# Mutating a minibinder against a bacterial retroviral aspartyl protease

A phenylalanine presented on a strand was the most distinctive residue of the binding site on the target, a retroviral aspartyl protease from bacteria. All structures were modeled, and every statement about binding is a prediction drawn from them, not a measurement.

Target sequence: MEGTATSELHMFRKVLPRPPEMGRLLVNVTVSNATDPSMTLDCEALVDTGASHLVLPAAWKPRLGKLETVRILYPETATQETVRGEICGPIRLEVEGFGPIFTEVMFINMHPTDGRYEPMLGYTPLEQIPVTVDMARHRLVEVAADLR

Starting binder: QHLRQRQFRWRIYGLNLAVVVQPREDGSAKIFAFRVDPDGSTEPLFVRLAPDARALSRRVVRRIVARELQ

The two are predicted to dock like this:
């Protein structure tokens, strides 16, 4: 088979140090109930700008104590299944390396893979910090806030 | 359409504050106020229900918060 194609891909990455596609970016976060700060959890979240909110498994909601339900949504997954999302808050979110924010969390019924859930960090909290994704360095980078 | 959560950072009466406005589906909003300490930790101070979320401009929210802190 063609070992040359693999070698050319690796050379392309060295000449253009940006990856050809954004890989999975995982960040450590601390989430707590803003009105009951003793109720807290830590997790690793996938940065996913296709999601609007911080998304957590519904199974984790009790770990954050009593949270106000803001509204119920029925988003569609990538497989066009409709799932029930419960928007709750306020929560205090701290993304490792950045200052804390107050935001809302969406709880969904997640199916774990190999006993692991995959929380997601969507675009609303990214904008609130604020940060953007630096594809070349595979990390979040703080940006100037919009003037409003 | 659903109004979005907003938040503000203010210094009022010597306190560093984070203030969250949480609109509700019935058209009301809750206003949460937190003291922000130098180490970045926060302490809840109060929650106030406002009957009309659309009336809560930045200036109105600040006035409500200042009144609550007196």
């Amino acid at each position: 088979m063609e070992g040359t194609a693999t070698s050319e891909l690796h050379m392309f990455r060295k000449v253009l140090p940006r990856p050809p596609e954004m890989g999975r970016l995982l960040v450590n976060v601390t989430v707590s109930n803003a009105t009951d700060p003793s109720m807290t959890l830590d997790c690793e979240a996938l940065v996913d700008t296709g999601a609007s909110h911080l998304v957590l498994p519904a199974a984790w909601k009790p770990r954050l104590g009593k949270l106000e339900t803001v509204r119920i949504l029925y988003p569609e997954t990538a497989t066009q299944e409709t799932v029930r999302g419960e928007i709750c808050g306020p929560i205090r979110l701290e993304v490792e390396g950045f200052g804390p924010i107050f935001t809302e969390v969406m709880f969904i019924n997640m199916h774990p893979t190999d006993g692991r859930y995959e929380p997601m960090l969507g675009y609303t909290p990214l904008e609130q910090i604020p940060v953007t994704v630096d594809m070349a360095r595979h990390r979040l980078v703080e940006v100037a806030a919009d003037l409003r | 359409q659903h109004l979005r959560q907003r938040q503000f950072r203010w210094r009022i009466y010597g306190l560093n504050l984070a203030v969250v406005v949480q609109p509700r589906e019935d058209g009301s909003a809750k206003i949460f106020a937190f003291r922000v300490d130098p180490d970045g930790s926060t302490e809840p101070l109060f929650v106030r229900l406002a009957p009309d979320a659309r009336a809560l401009s930045r200036r109105v929210v600040r006035r409500i918060v200042a009144r609550e802190l007196q």

That residue, target Phe102, initially lay against binder Gln7, Ala18, Val20, Phe34 and Thr42. The target also offered a loop patch around Thr35 and Pro90, and charges at Glu68, Arg71, Arg92 and Glu104. Each round mutated the best binder so far, called the template.

## 1. H2D and P44F

Together, H2D and P44F gave a better predicted binder, which became the template. In a binder loop, Asp2 lost histidine's hydrogen bond and packing with target Arg71, while neighboring Leu3 gained contact with that arginine. On the binder's fourth strand, Phe44 kept contact with target Thr35 but not Pro37, and binder Thr42 gained a hydrogen bond to target Arg92. Neither mutation could be credited alone.

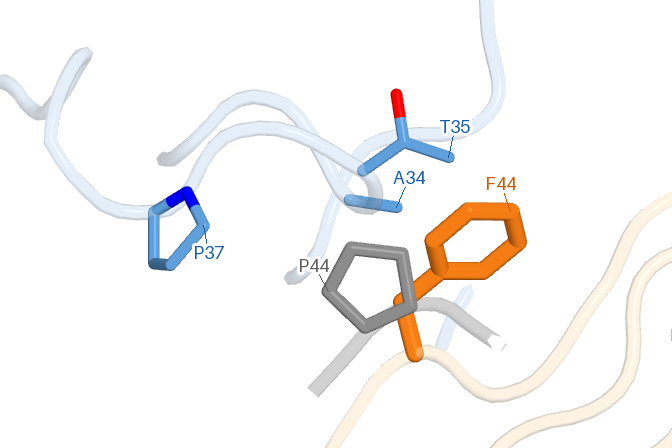
P44F near target Ala34, Thr35 and Pro37, with the old side chain gray, the new one orange and target residues blue. In every panel, a dashed line is a polar contact in that particular model; some don't hold up in repeat predictions, and the text doesn't count them.

## 2. F32Y

F32Y made a better predicted binder and was carried forward. Both rings at this third-strand position rested against target Thr35 and Pro90, and binder Lys30 now also packed against target Glu68. Tyrosine may suit these partly polar surroundings, although its hydroxyl formed no hydrogen bond to the target.

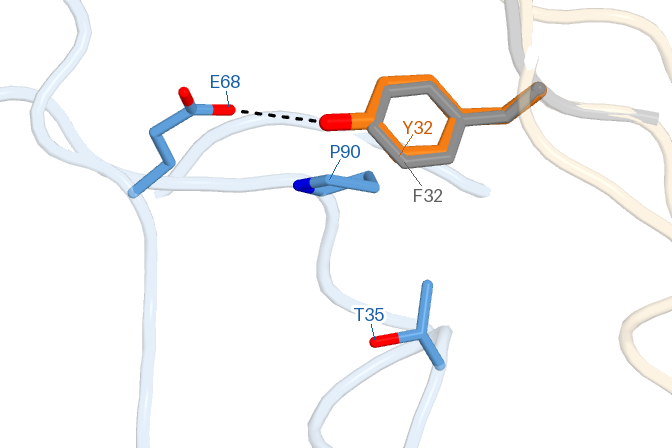
F32Y beside target Thr35, Glu68 and Pro90.

## 3. Q5L

With Q5L, the design was a comparable predicted binder, so the template stayed. Gln5, in a binder loop, had touched target Glu104; leucine also reached Thr103, without evident benefit.

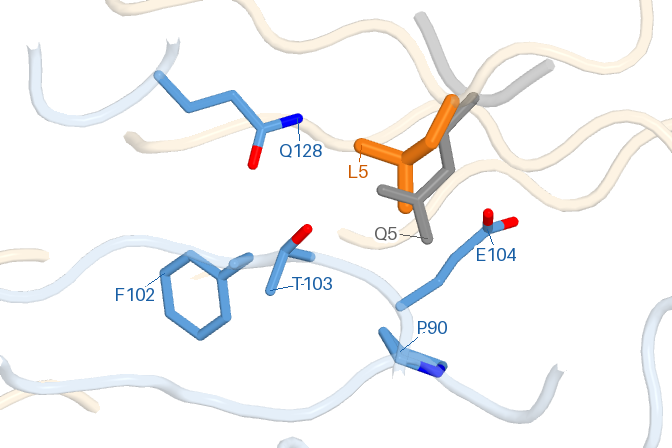
Q5L near target Phe102, Thr103 and Glu104.

## 4. Q5L, F8Y and F44P

A better predicted binder came from combining Q5L, F8Y and F44P, and all three entered the template. Binder Leu5 again met target Thr103 and Glu104, while the restored Pro44 regained target Pro37. Binder position 8 had no lasting target contact with either ring. Since Q5L alone had made little difference, the gain probably involved the other mutations or their combination with it.

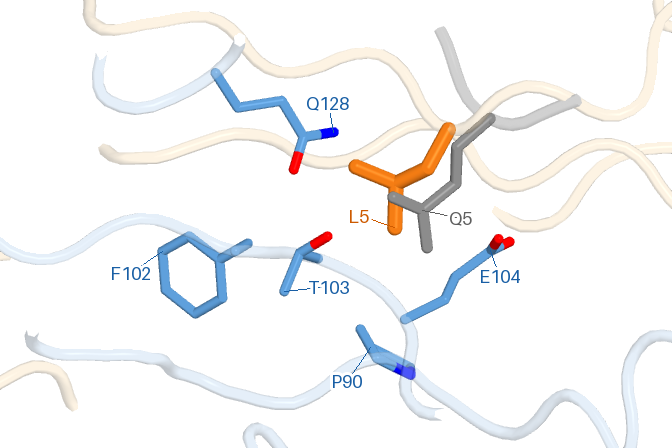
Q5L with target Pro90, Phe102, Thr103, Glu104 and Gln128.

## 5. L3A, Q7L and F34Y

L3A, Q7L and F34Y produced a far poorer predicted binder. Binder Ala3 only grazed target Arg71, and Leu7 still lay against target Phe102 but lacked the amide that had hydrogen-bonded to its backbone. Binder Tyr34 gained a hydrogen bond to target Thr35, which lost contact with binder Tyr32. Leaving a backbone group without its partner was plausibly costly, though that effect was not isolated.

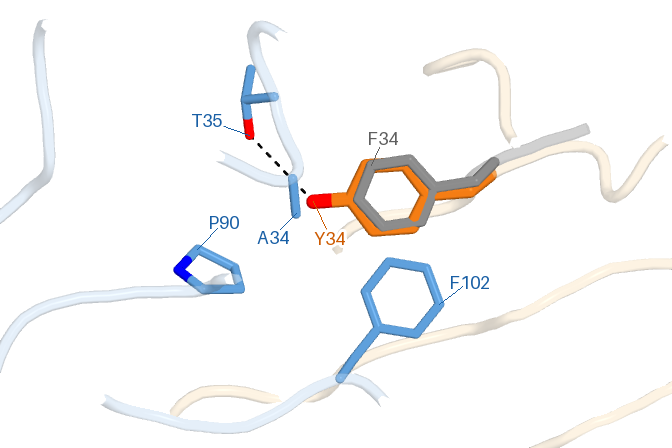
F34Y among target Ala34, Thr35, Pro90 and Phe102.

## 6. A18E

The A18E variant was a poorer predicted binder. On the binder's second strand, glutamate kept alanine's contact with target Phe102 and added a salt bridge to target Arg92. Stripping water from a carboxylate beside an aromatic ring may have cost more than the bridge returned.

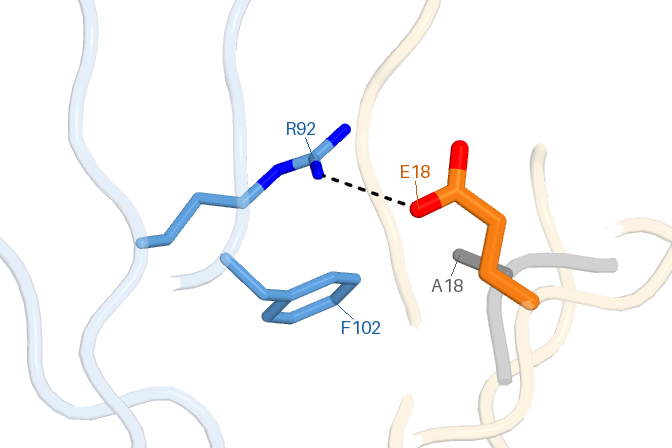
A18E beside target Arg92 and Phe102.

## 7. Q22D

Q22D yielded a poorer predicted binder. Binder Gln22, on the second strand, had leaned against target Val70. The shorter aspartate lost that contact and sat near target Glu104, where the like charges probably repelled.

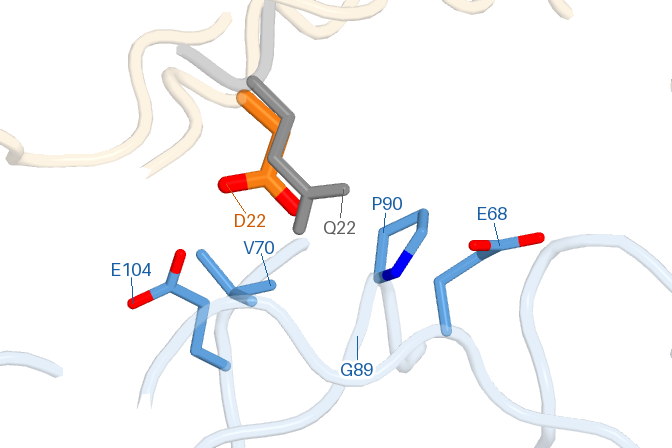
Q22D near target Glu68, Val70 and Glu104.

## 8. P23V

P23V left the design a far poorer predicted binder. Both proline and valine merely brushed target Val70, so direct contacts did not explain the drop. Elsewhere, binder Leu3 and Glu25 lost their packing against target Arg71. Proline's rigid backbone may have held this part of the binder in a favorable shape.

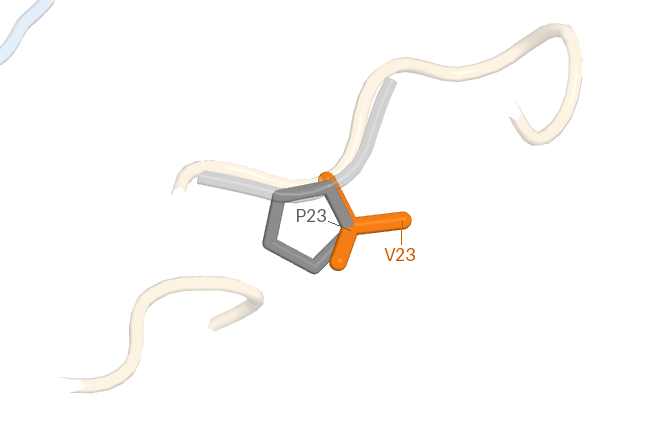
P23V, with no target residue close enough to be drawn.

## 9. L3M, R24I and F34Y

Combining L3M, R24I and F34Y gave a poorer predicted binder. Binder Met3 stayed against target Arg71 and added a backbone hydrogen bond to it, whereas binder Ile24 replaced a salt bridge to target Glu68 with simple packing. Target Thr35 again bonded to binder Tyr34 and parted from binder Tyr32. The lost charge pairing or ring contact may have outweighed the new hydrogen bonds.

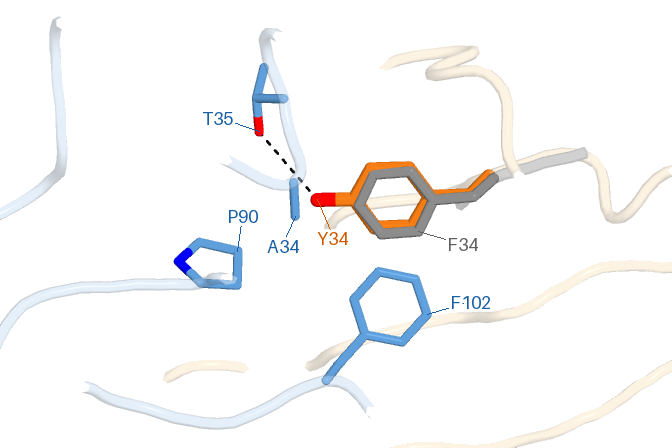
F34Y near target Ala34, Thr35, Pro90 and Phe102.

## 10. Y32V

A poorer predicted binder resulted from Y32V. Valine retained target Pro90 but no longer reached Thr35, suggesting that the length of an aromatic side chain helped span this patch.

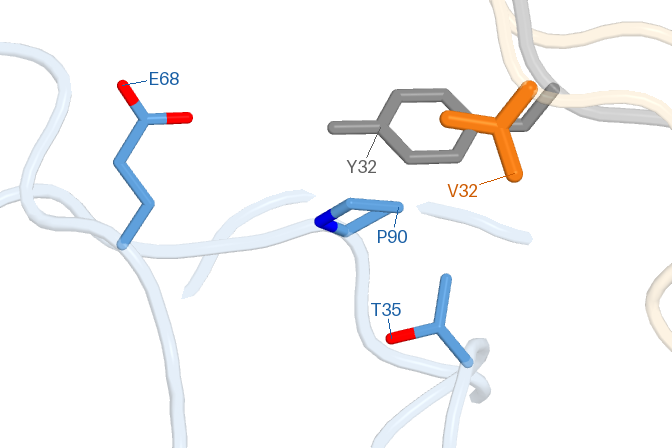
Y32V beside target Thr35, Glu68 and Pro90.

## 11. W10F, Y32F and T42S

The variant carrying W10F, Y32F and T42S was a poorer predicted binder. Binder position 10 had no persistent target contact before or after. Binder Phe32 kept tyrosine's contacts but undid the favorable mutation of round 2. Binder Ser42, lacking threonine's methyl group, scarcely reached target Phe102. Either of these last changes could have contributed.

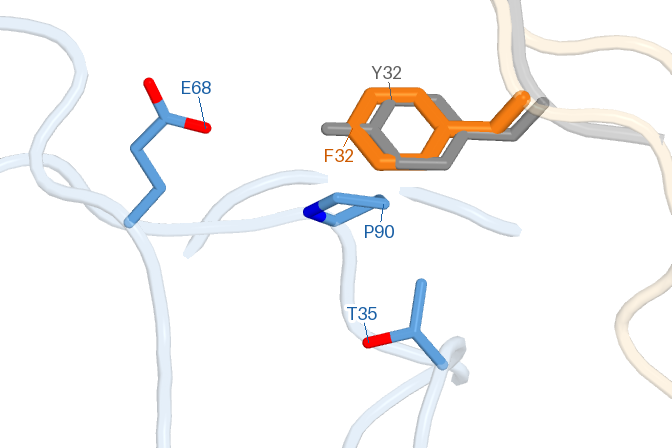
Y32F with target Thr35, Glu68 and Pro90.

## 12. Q7A and Q22R

Q7A with Q22R made a far poorer predicted binder. On the binder's first strand, Ala7 gave up both the packing against target Phe102 and the hydrogen bond to its backbone. Binder Arg22 kept target Val70 and added a salt bridge to target Glu68. As in round 5, suspicion fell on the loss of Gln7, although it was never mutated alone.

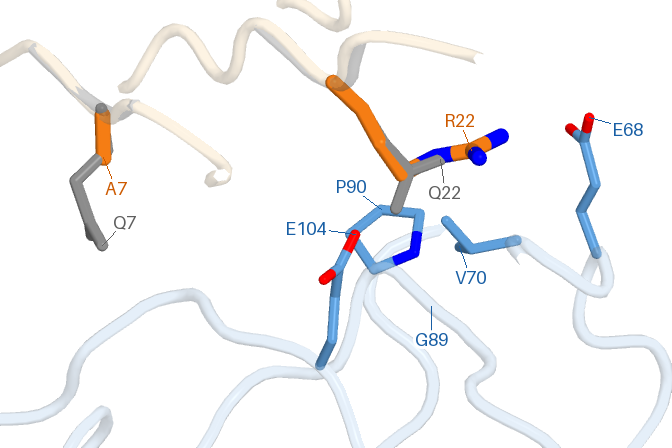
Q22R and Q7A with target Glu68, Val70 and Glu104, the old binder overlaid on the new pose.

## 13. P23L, S41D and P44D

After P23L, S41D and P44D, the design was a far poorer predicted binder. Binder Leu23 remained at the fringe of target Val70, binder Asp41 lost serine's faint contact with target Arg92, and binder Asp44 kept target Thr35 but lost Pro37. Given round 8, removing the binder's Pro23 was a plausible contributor.

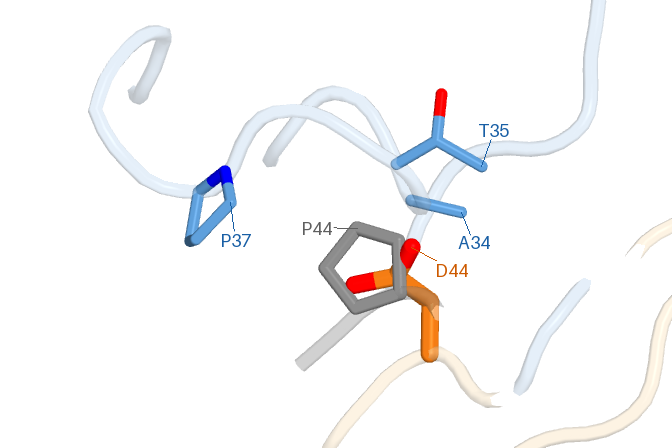
P44D near target Ala34, Thr35 and Pro37.

## 14. Q22I

Q22I led to a poorer predicted binder. Isoleucine preserved the contact with target Val70 and added Pro90, so the contacts offered no explanation. Taken with Q22D, this hinted that a long, neutral, polar side chain suited this position near the target's acidic residues.

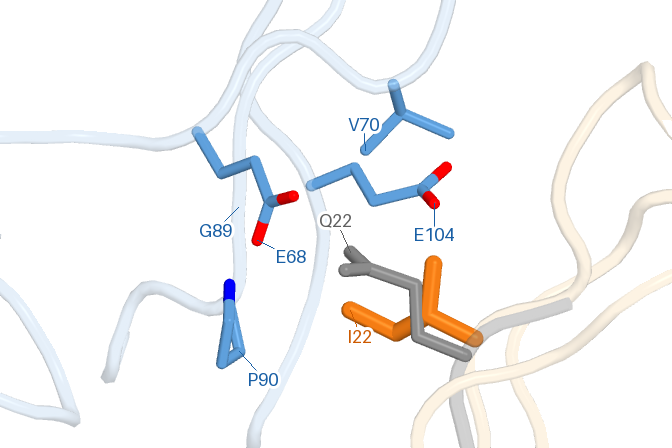
Q22I among target Glu68, Val70, Pro90 and Glu104.

## 15. R9M

Introducing R9M produced a poorer predicted binder. Binder Arg9, on the first strand, had hydrogen-bonded to the backbone of target Pro100. Methionine has no side-chain donor and made no lasting contact, which probably accounted for the decline.

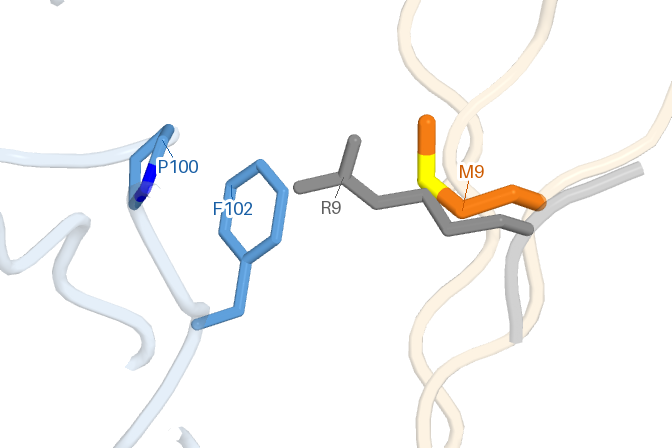
R9M beside target Pro100 and Phe102.

## 16. R9H, A18K and E25M

R9H, A18K and E25M together gave a far poorer predicted binder. Binder His9 lost the bond to target Pro100, and binder Lys18 brought a charge against target Phe102. Binder Met25 still touched target Arg71, but without glutamate's complementary charge. The first two changes echoed rounds 15 and 6, so their costs may have accumulated.

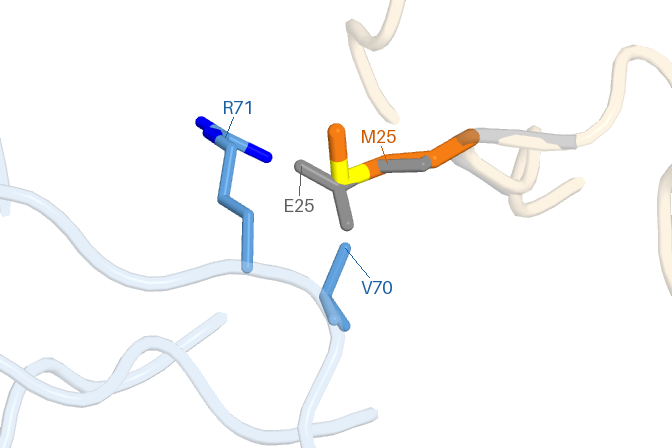
E25M near target Val70 and Arg71.

## The final design and the target's preferences

The template from round 4 was the best design overall and a far better predicted binder than the start. It carried H2D, Q5L, F8Y and F32Y, with position 44 returned to proline.

Final binder: QDLRLRQYRWRIYGLNLAVVVQPREDGSAKIYAFRVDPDGSTEPLFVRLAPDARALSRRVVRRIVARELQ

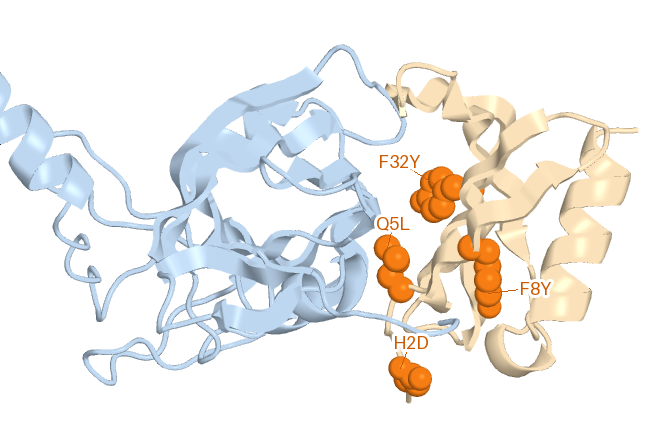
The final complex, with the target pale blue, the binder pale orange and side chains that differ from the start as orange spheres.

The predictions favored surrounding target Phe102 with uncharged binder side chains: Ala18, Val20, Phe34 and Thr42. They also favored polar groups that reached the target backbone, from binder Gln7 to target Phe102 and from binder Arg9 to target Pro100. Tyrosine was preferred at binder position 32, spanning target Thr35 and Pro90, as were glutamine at 22 and proline at 23. With less direct support, the best design paired binder Arg24 and Lys30 with target Glu68, and binder Leu3 and Glu25 with target Arg71.

The changes to avoid in the binder, on these predictions, were a charge at position 18, a short side chain at 32, replacement of Gln22 or Pro23, and removal of the groups that bonded to the target backbone. An added salt bridge or hydrogen bond did not by itself ensure a better predicted binder.